# Designing a minibinder for limonene-1,2-epoxide hydrolase

The target is limonene-1,2-epoxide hydrolase from Hyphomicrobiales.

Target sequence: MPSKKYSAYEGAEPYFELVRRALGDLVDGEHFFDIAADDIAYEVRYDLGWPRVVRGRADLMGQFGGYVGSIRIRSADKLIVNRADNGRVVVIEYEVHGTILATGAKYENRFCSIIELENRKITHWRDYMDSHAAWNALTASIA

Starting binder sequence: MKEKFDPKVRREVNRKLKRRYGMSLDDLTPERYKTQAIEYENDQGEPRVQLVAVDRDTGKLIIVFLPLPN

The predicted pose of the binder on its target:
């Protein structure tokens, strides 16, 4: 059940729940933003003109605020979790199934995220995806 | 094509274009970019704008999202 504190981000709740499931007992916090360290470094490793690194929880929340205003995640699945370095590094693969709100276009993507944990919080996140799939979905209305 | 925005929206689009891409709407010329702006409502019924521009030479994507004023 999403908290009222983060209700503005409801459009990404399937992603947040997938991450909570992937990290399980390695982290403390009820919501993705509570699990994120204050000084989290969130790296975007694909070229769609977004900032290469977002630093800090507040700026990360701003990034997701933009995201959910444009894309609704209907579901996230196909989770594969690999733990390394005694649980200090977690690599996850997953799929995202969403909708581009401006056009109704279907958005389907596959991700690999490399997550570093310290003191039961996420301190680093490196995000990879099929950027061609995102490009196609976002440009479908331009023909 | 960007002249359909009211002045407040245009100012917001330009601010986001500058911050993310170092650009303005004037830089999105039709000779270089195929550009579309779409007004819509998100799942909470709030008005939004999506601006999408594709560089005709490189295929690179420029995208801006913002709320519309009432």
């Amino acid at each position: 059940m999403p908290s009222k504190k983060y209700s503005a981000y409801e459009g990404a709740e399937p992603y947040f729940e997938l991450v909570r499931r992937a990290l399980g007992d390695l982290v403390d916090g009820e919501h993705f933003f509570d699990i994120a360290a204050d000084d989290i470094a969130y790296e975007v490793r694909y070229d769609l003109g977004w900032p290469r690194v977002v630093r800090g929880r507040a700026d990360l929340m701003g990034q997701f605020g933009g995201y959910v205003g444009s894309i609704r995640i209907r579901s996230a699945d196909k989770l594969i979790v690999n733990r390394a370095d005694n649980g200090r590094v977690v690599v996850i693969e997953y799929e995202v199934h969403g909708t581009i709100l401006a056009t109704g276009a279907k958005y389907e993507n596959r991700f690999c995220s490399i997550i570093e944990l310290e003191n039961r919080k996420i301190t680093h996140w490196r995000d990879y995806m099929d950027s061609h799939a995102a490009w196609n979905a976002l440009t479908a209305s331009i023909a | 094509m960007k002249e359909k925005f009211d002045p407040k929206v245009r100012r917001e689009v330009n601010r986001k274009l500058k911050r993310r891409y170092g650009m303005s709407l004037d830089d999105l010329t039709p000779e270089r970019y195929k550009t579309q702006a779409i007004e819509y409502e998100n799942d909470q019924g709030e008005p939004r704008v999506q601006l999408v521009a594709v560089d005709r030479d490189t295929g690179k994507l420029i995208i801006v999202f913002l709320p519309l004023p009432n």

All structures and outcomes here are computed, and none has been confirmed by experiment.

## The strands facing target Ala102

What do Tyr40Asp and Lys60Arg together do to binding? They are predicted to impair it greatly. In the starting binder, Tyr40 on the first strand hydrogen bonds to the backbone of target Gly69 and rests against Leu101 and Ala102, while Lys60 on the third strand forms a salt bridge with target Asp47. The variant cannot be placed reliably. Arginine keeps the positive charge, whereas aspartate loses tyrosine's ring and reach, making it the likelier culprit, though neither is tested alone.

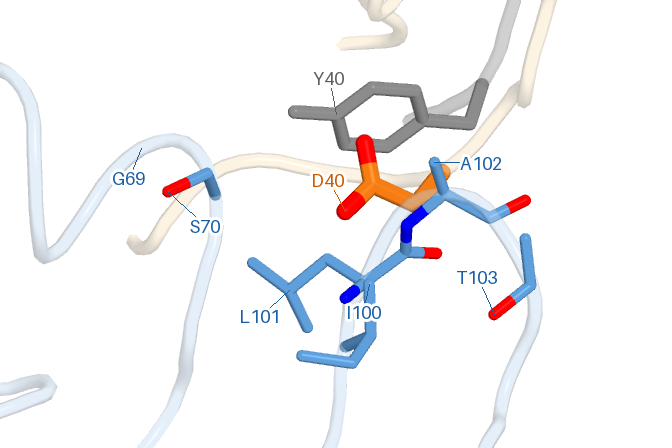
Tyr40Asp laid onto the earlier pose near target Gly69, Leu101 and Ala102, with the old side chain gray, the new one orange and target residues blue. These views use one predicted model apiece and draw its polar contacts as dashes; the text goes by what most predictions agree on, which may be fewer bonds.

What is the expected outcome of Gln36Lys with Gln50Met? Probably improved binding. On the first strand, Gln36 hydrogen bonds to target Ser141, and Lys36 bonds to that residue's backbone. On the second, Met50 lies against target Ala102 as glutamine did, but its nonpolar chain may suit alanine's methyl group better. Binder Arg48 also gains a hydrogen bond to the target's Gly69 backbone, and binder Val54 reaches Ile142. The pair is carried forward as the parent sequence, against which later variants are judged.

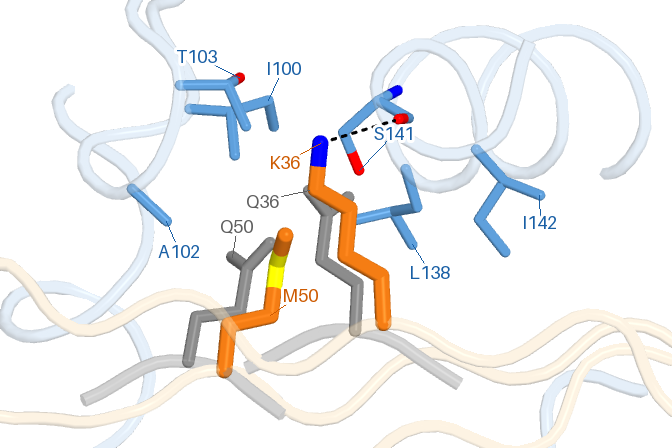
Gln50Met and Gln36Lys with target Ala102, Ser141 and Ile142.

True or false: Lys4Glu with Met50Ala strengthens binding? False; predicted binding is much weaker, and no trustworthy pose emerges. Binder Lys4 sits in a loop without lasting target contact, while Met50 touches target Ala102. Alanine may be too short to span that gap, although the charge reversal could also matter.

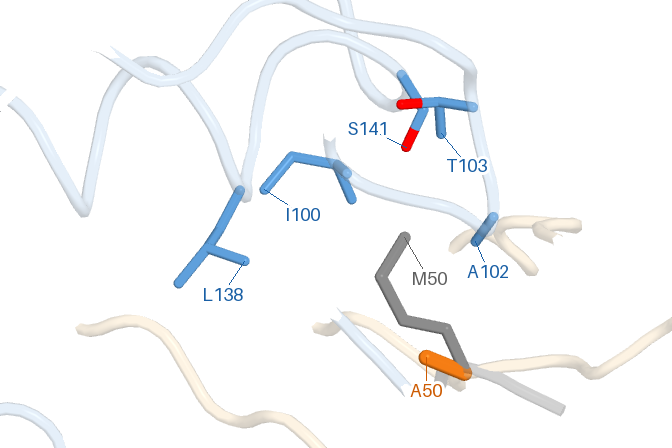
Met50Ala laid onto the earlier pose near target Ile100, Ala102 and Thr103.

Is the variant with Asn42Ser and Met50His expected to keep, gain or lose binding? It is likely to lose a great deal, and its placement is uncertain. Asn42, on the binder's first strand, only grazes target Gly69 and Leu101. Histidine puts a rigid, polar ring where flexible methionine met target Ala102, which is plausibly the greater disturbance.

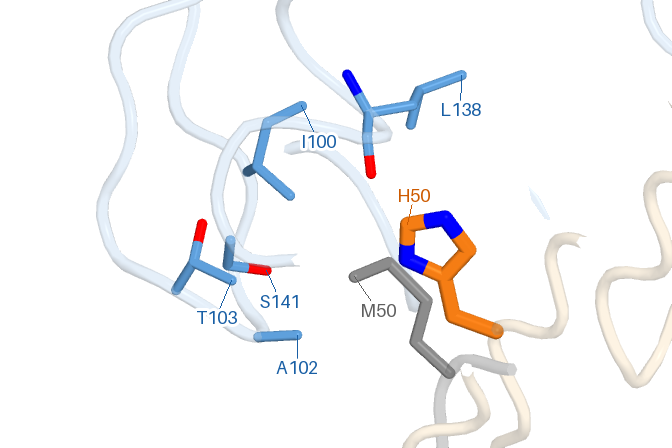
Met50His with target Ile100, Ala102 and Thr103.

Would Arg48Gln with Met50Phe compromise the binder's hold? Yes, severely in the prediction, which settles on no clear arrangement. Arg48, on the second strand, had hydrogen bonded to the backbone of target Gly69, and glutamine is shorter. Phenylalanine is nonpolar like methionine but may be too broad beside target Ala102. Either replacement could be responsible.

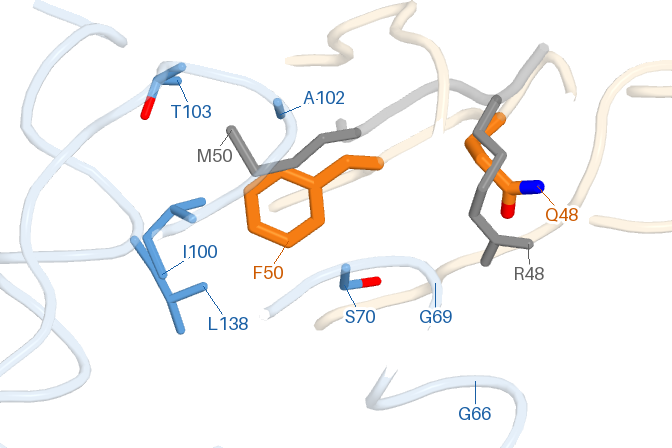
Met50Phe and Arg48Gln with target Gly69, Ser70 and Ala102.

## The surface around target Trp135 and Leu138

How does binding respond to Met50Val with Gly59Trp? It is predicted to be greatly impaired, and the binder adopts a different pose. Gly59, on the third strand, had hydrogen bonded through its backbone to target Trp135. Trp59 instead lies among target Leu48, Tyr67, Ile71, Tyr107, Met129, Ala134 and Leu138, while binder position 50 moves from Ala102 to Ile142. The large ring may not fit the original arrangement, and a well-surrounded side chain does not guarantee a better interface.

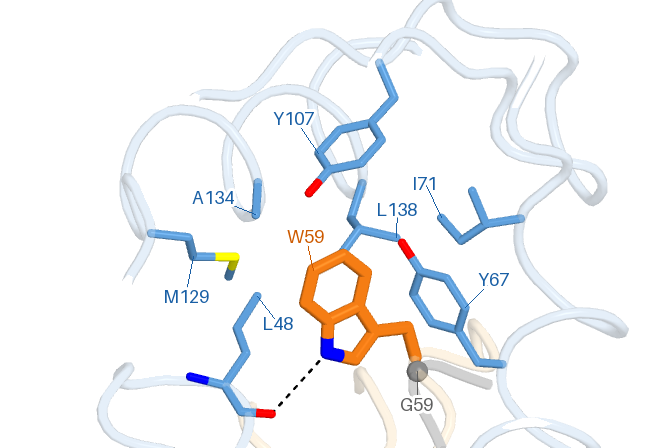
Gly59Trp among target Leu48, Tyr67, Tyr107 and Leu138, with the old binder laid onto the new pose.

What should we expect of Val52Ile with Leu61Phe? Probably much diminished binding. On the second strand, Ile52 keeps valine's contact with target Ile142 and adds Thr139. On the third, Phe61 keeps leucine's contact with target Leu138 and adds Leu48, Trp135 and Thr139. Binder Lys60 regains its salt bridge to Asp47, but binder Val54 loses Trp135. The extra bulk may crowd a surface that already fits, though the contacts do not explain so large a loss.

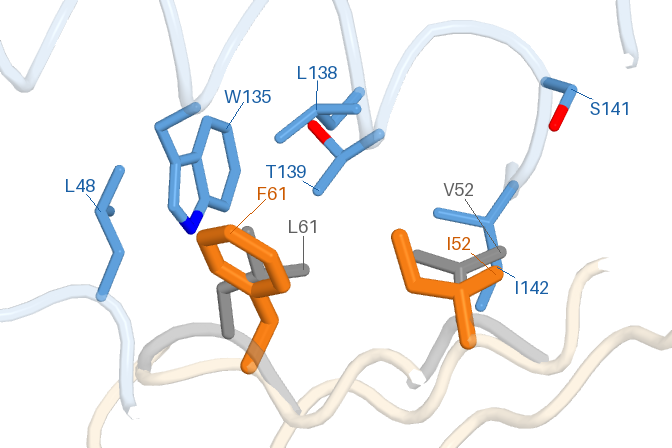
Leu61Phe and Val52Ile with target Trp135, Leu138, Thr139 and Ile142.

## The binder's helix and loop

Is it true that Arg20Gln with Tyr21Phe strengthens binding? True, predicted binding improves. Both positions lie in the binder's helix. Arg20 only brushes target Gly49 and Trp50, whereas Gln20 hydrogen bonds to the Gly49 backbone. Phe21 keeps tyrosine's contact with Gly49 and also meets target Leu48. A neutral amide and a nonpolar ring seem well matched to this loop's exposed backbone and leucine. Both replacements join the parent sequence.

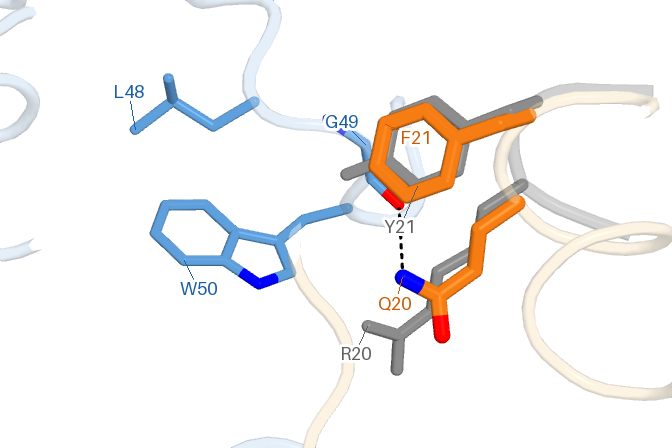
Tyr21Phe and Arg20Gln with target Leu48, Gly49 and Trp50.

With Asp43Tyr and Phe65Gln, does the binder keep, gain or lose binding? It is likely to lose binding. Asp43, in a binder loop, forms a salt bridge with target Arg72, which uncharged tyrosine gives up to lie against Glu10 and Gly11. On the third strand, Gln65 keeps phenylalanine's contact with target Ser70 and adds hydrogen bonds to it and to the Gly66 backbone. Binder Phe21 loses Leu48. The new bonds apparently do not repay what is lost.

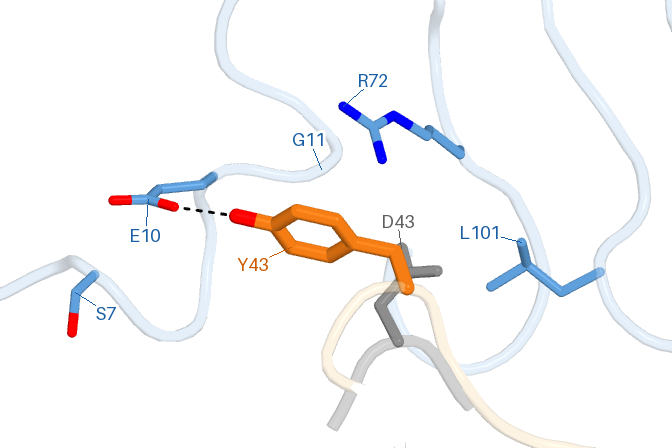
Asp43Tyr with target Glu10, Gly11 and Arg72.

Are Gln44Asn and Met50Ala likely to loosen the binder's hold? Yes, the predicted hold is far weaker, with no dependable pose. Gln44 is a binder loop residue without a persistent target contact, and asparagine merely shortens it. Met50Ala has now fared badly alongside different, seemingly peripheral replacements, strengthening the inference that position 50 needs length to reach target Ala102.

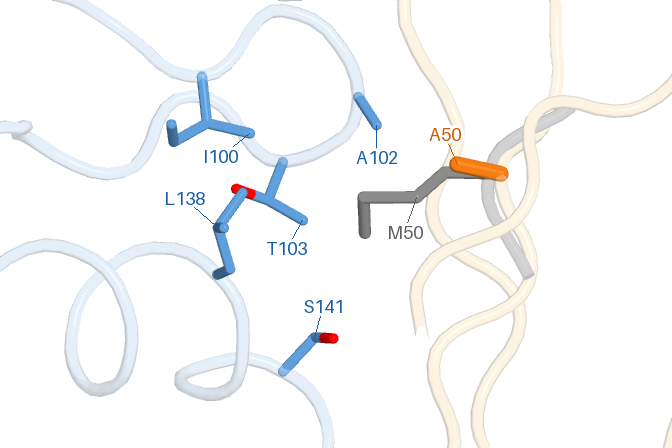
Met50Ala laid onto the earlier pose beside target Ala102, Thr103 and Leu138.

What becomes of binding with Phe21Gln and Asp43Pro? It is predicted to be impaired. Gln21 scarcely reaches target Gly49, where the ring had covered both Gly49 and Leu48, and binder Gln20 loses its hydrogen bond. Pro43 touches target Leu101 but cannot pair with Arg72. Binder Leu61 picks up Thr139, apparently too little to compensate. Both variants lacking Asp43 suggest that its charge helps, although neither isolates it.

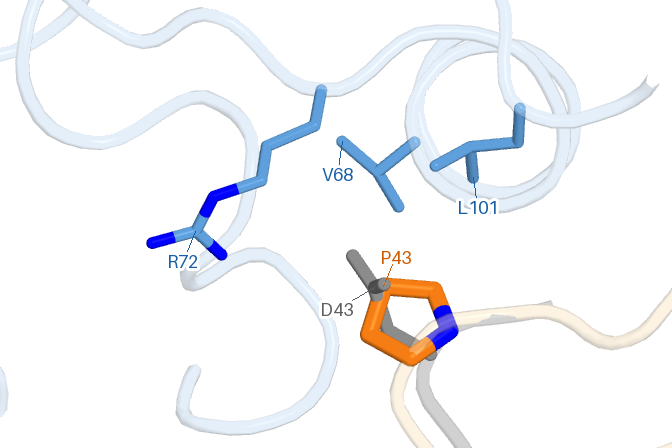
Asp43Pro with target Val68, Arg72 and Leu101.

## Across the binder's strands

What outcome is expected from Gly59Phe with Phe65Glu? Probably a steep fall in binding, as the model finds no convincing pose. Phe59 adds bulk where the binder's backbone met target Trp135, and Glu65 puts a charge where a ring rested on target Ser70. Together with the tryptophan variant, this suggests that position 59 has little room for a ring.

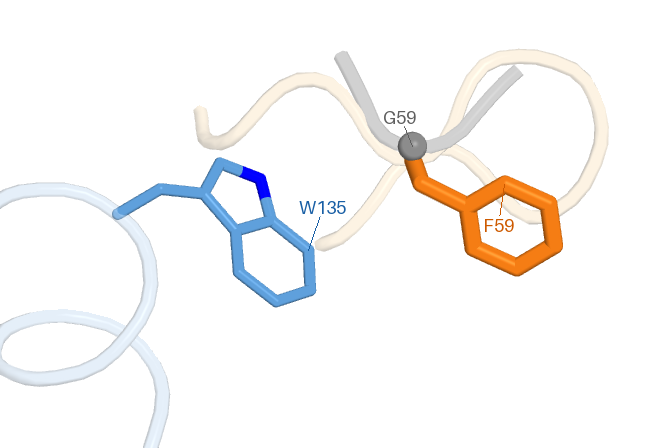
Gly59Phe laid onto the earlier pose beside target Trp135.

True or false: Val52Leu with Ala53Ile tightens binding? False; computed binding is far weaker and the pose is unresolved. On the second strand, Val52 sits against target Ile142, which Ala53 only skims. Both replacements add bulk. Since isoleucine at 52 also appeared in a much poorer variant, this spot may prefer the smaller valine.

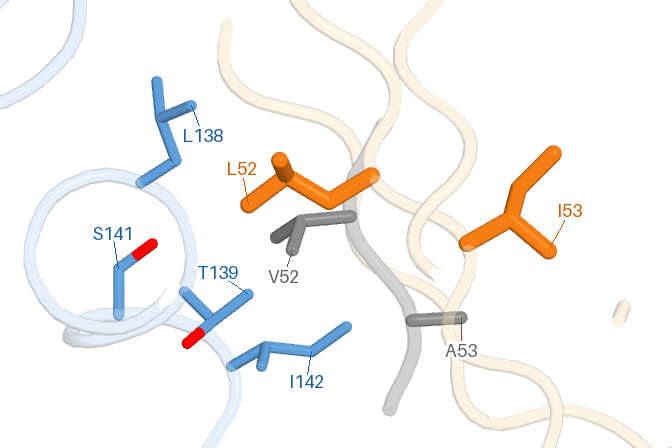
Val52Leu and Ala53Ile with target Thr139, Ser141 and Ile142.

Should the variant with Tyr40Phe and Arg48Pro keep, gain or lose binding? It is likely to lose heavily, with no credible placement. Phenylalanine retains the ring that lay on target Leu101 and Ala102 but lacks the hydroxyl for bonding to the Gly69 backbone. Binder Arg48 also touched Gly69, and proline, lacking a backbone NH, may distort its strand. The two effects cannot be separated.

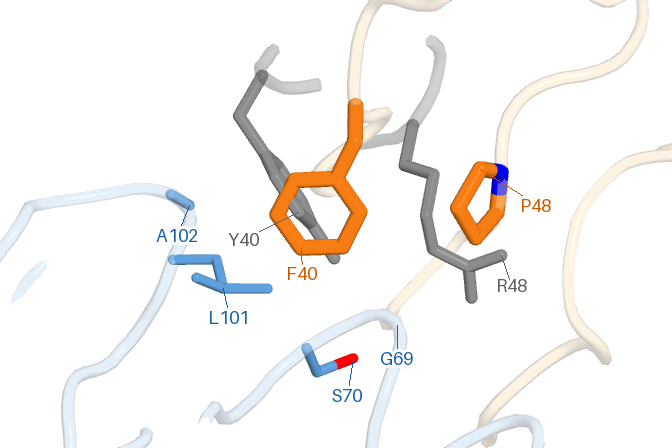
Tyr40Phe and Arg48Pro with target Gly69, Leu101 and Ala102.

Would Lys36Arg with Leu61Ile weaken the binder's hold? Yes, greatly, according to the prediction. Arg36 keeps the hydrogen bond to the backbone of target Ser141 but loses lysine's packing against Ser141 and Ile142. Ile61 keeps target Trp135 and trades Leu138 for Leu48 and Thr139, while binder Phe21 loses Leu48. Even with charge and nonpolar character preserved, side-chain shape seems to matter.

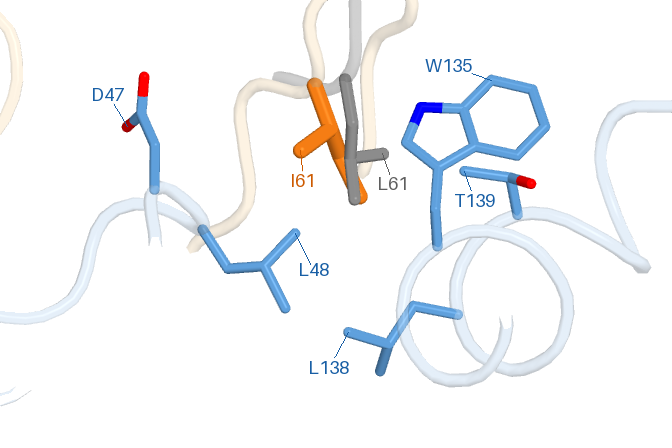
Leu61Ile with target Leu48, Trp135, Leu138 and Thr139.

How do Arg48Met and Asp55Lys affect binding? They are predicted to improve it. Both lie on the second strand. Met48 makes only glancing contact with target Gly69, where arginine had packed, and neither residue at 55 holds a steady target contact. Binder Phe21 also loses Leu48. The contacts do not explain the gain, and the pair is carried forward.

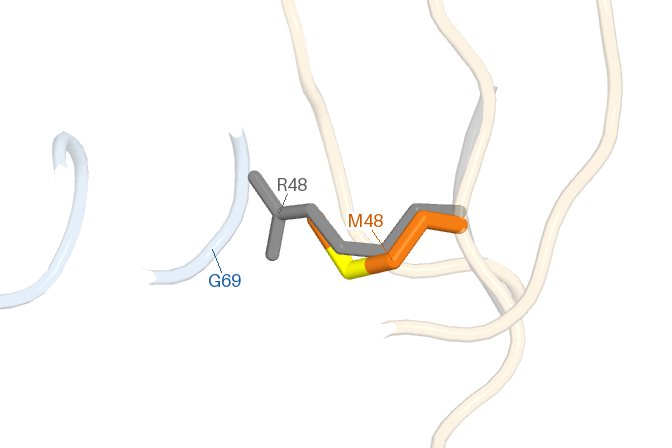
Arg48Met beside target Gly69.

## What the target wants from a binder

The best design carries Arg20Gln, Tyr21Phe, Gln36Lys, Arg48Met, Gln50Met and Asp55Lys. It is predicted to bind far better than the starting binder, with a confidently modelled interface.

Final binder sequence: MKEKFDPKVRREVNRKLKRQFGMSLDDLTPERYKTKAIEYENDQGEPMVMLVAVKRDTGKLIIVFLPLPN

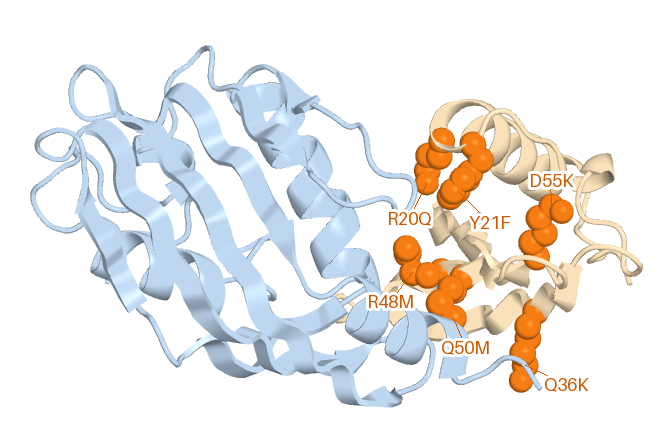
The final complex, with the target pale blue, the binder pale orange and side chains that differ from the start as orange spheres.

The predictions favor closely fitted nonpolar side chains on the binder's strands. Ile38 and a long, flexible Met50 meet target Ala102. Modestly sized Val52, Val54, Leu61 and Ile63 cover target Trp135, Leu138, Thr139 and Ile142, with Lys34 also on Ile142. The rings of binder Phe21 and Phe65 rest on target Gly49 and Ser70.

They also favor polar partners for the target's exposed backbone: binder Gln20 for Gly49, Lys36 for Ser141, and Tyr40 for Gly69, with its ring on Leu101 and Ala102. Binder Gly59 offers its own backbone to target Trp135, and acidic Asp43 pairs with target Arg72.

Because replacements came in pairs, each preference is an inference. The predictions disfavor short, branched or ring-bearing side chains at binder position 50, extra bulk at 52 and 59, reshaping Leu61, and giving up Tyr40's hydroxyl or Asp43's charge.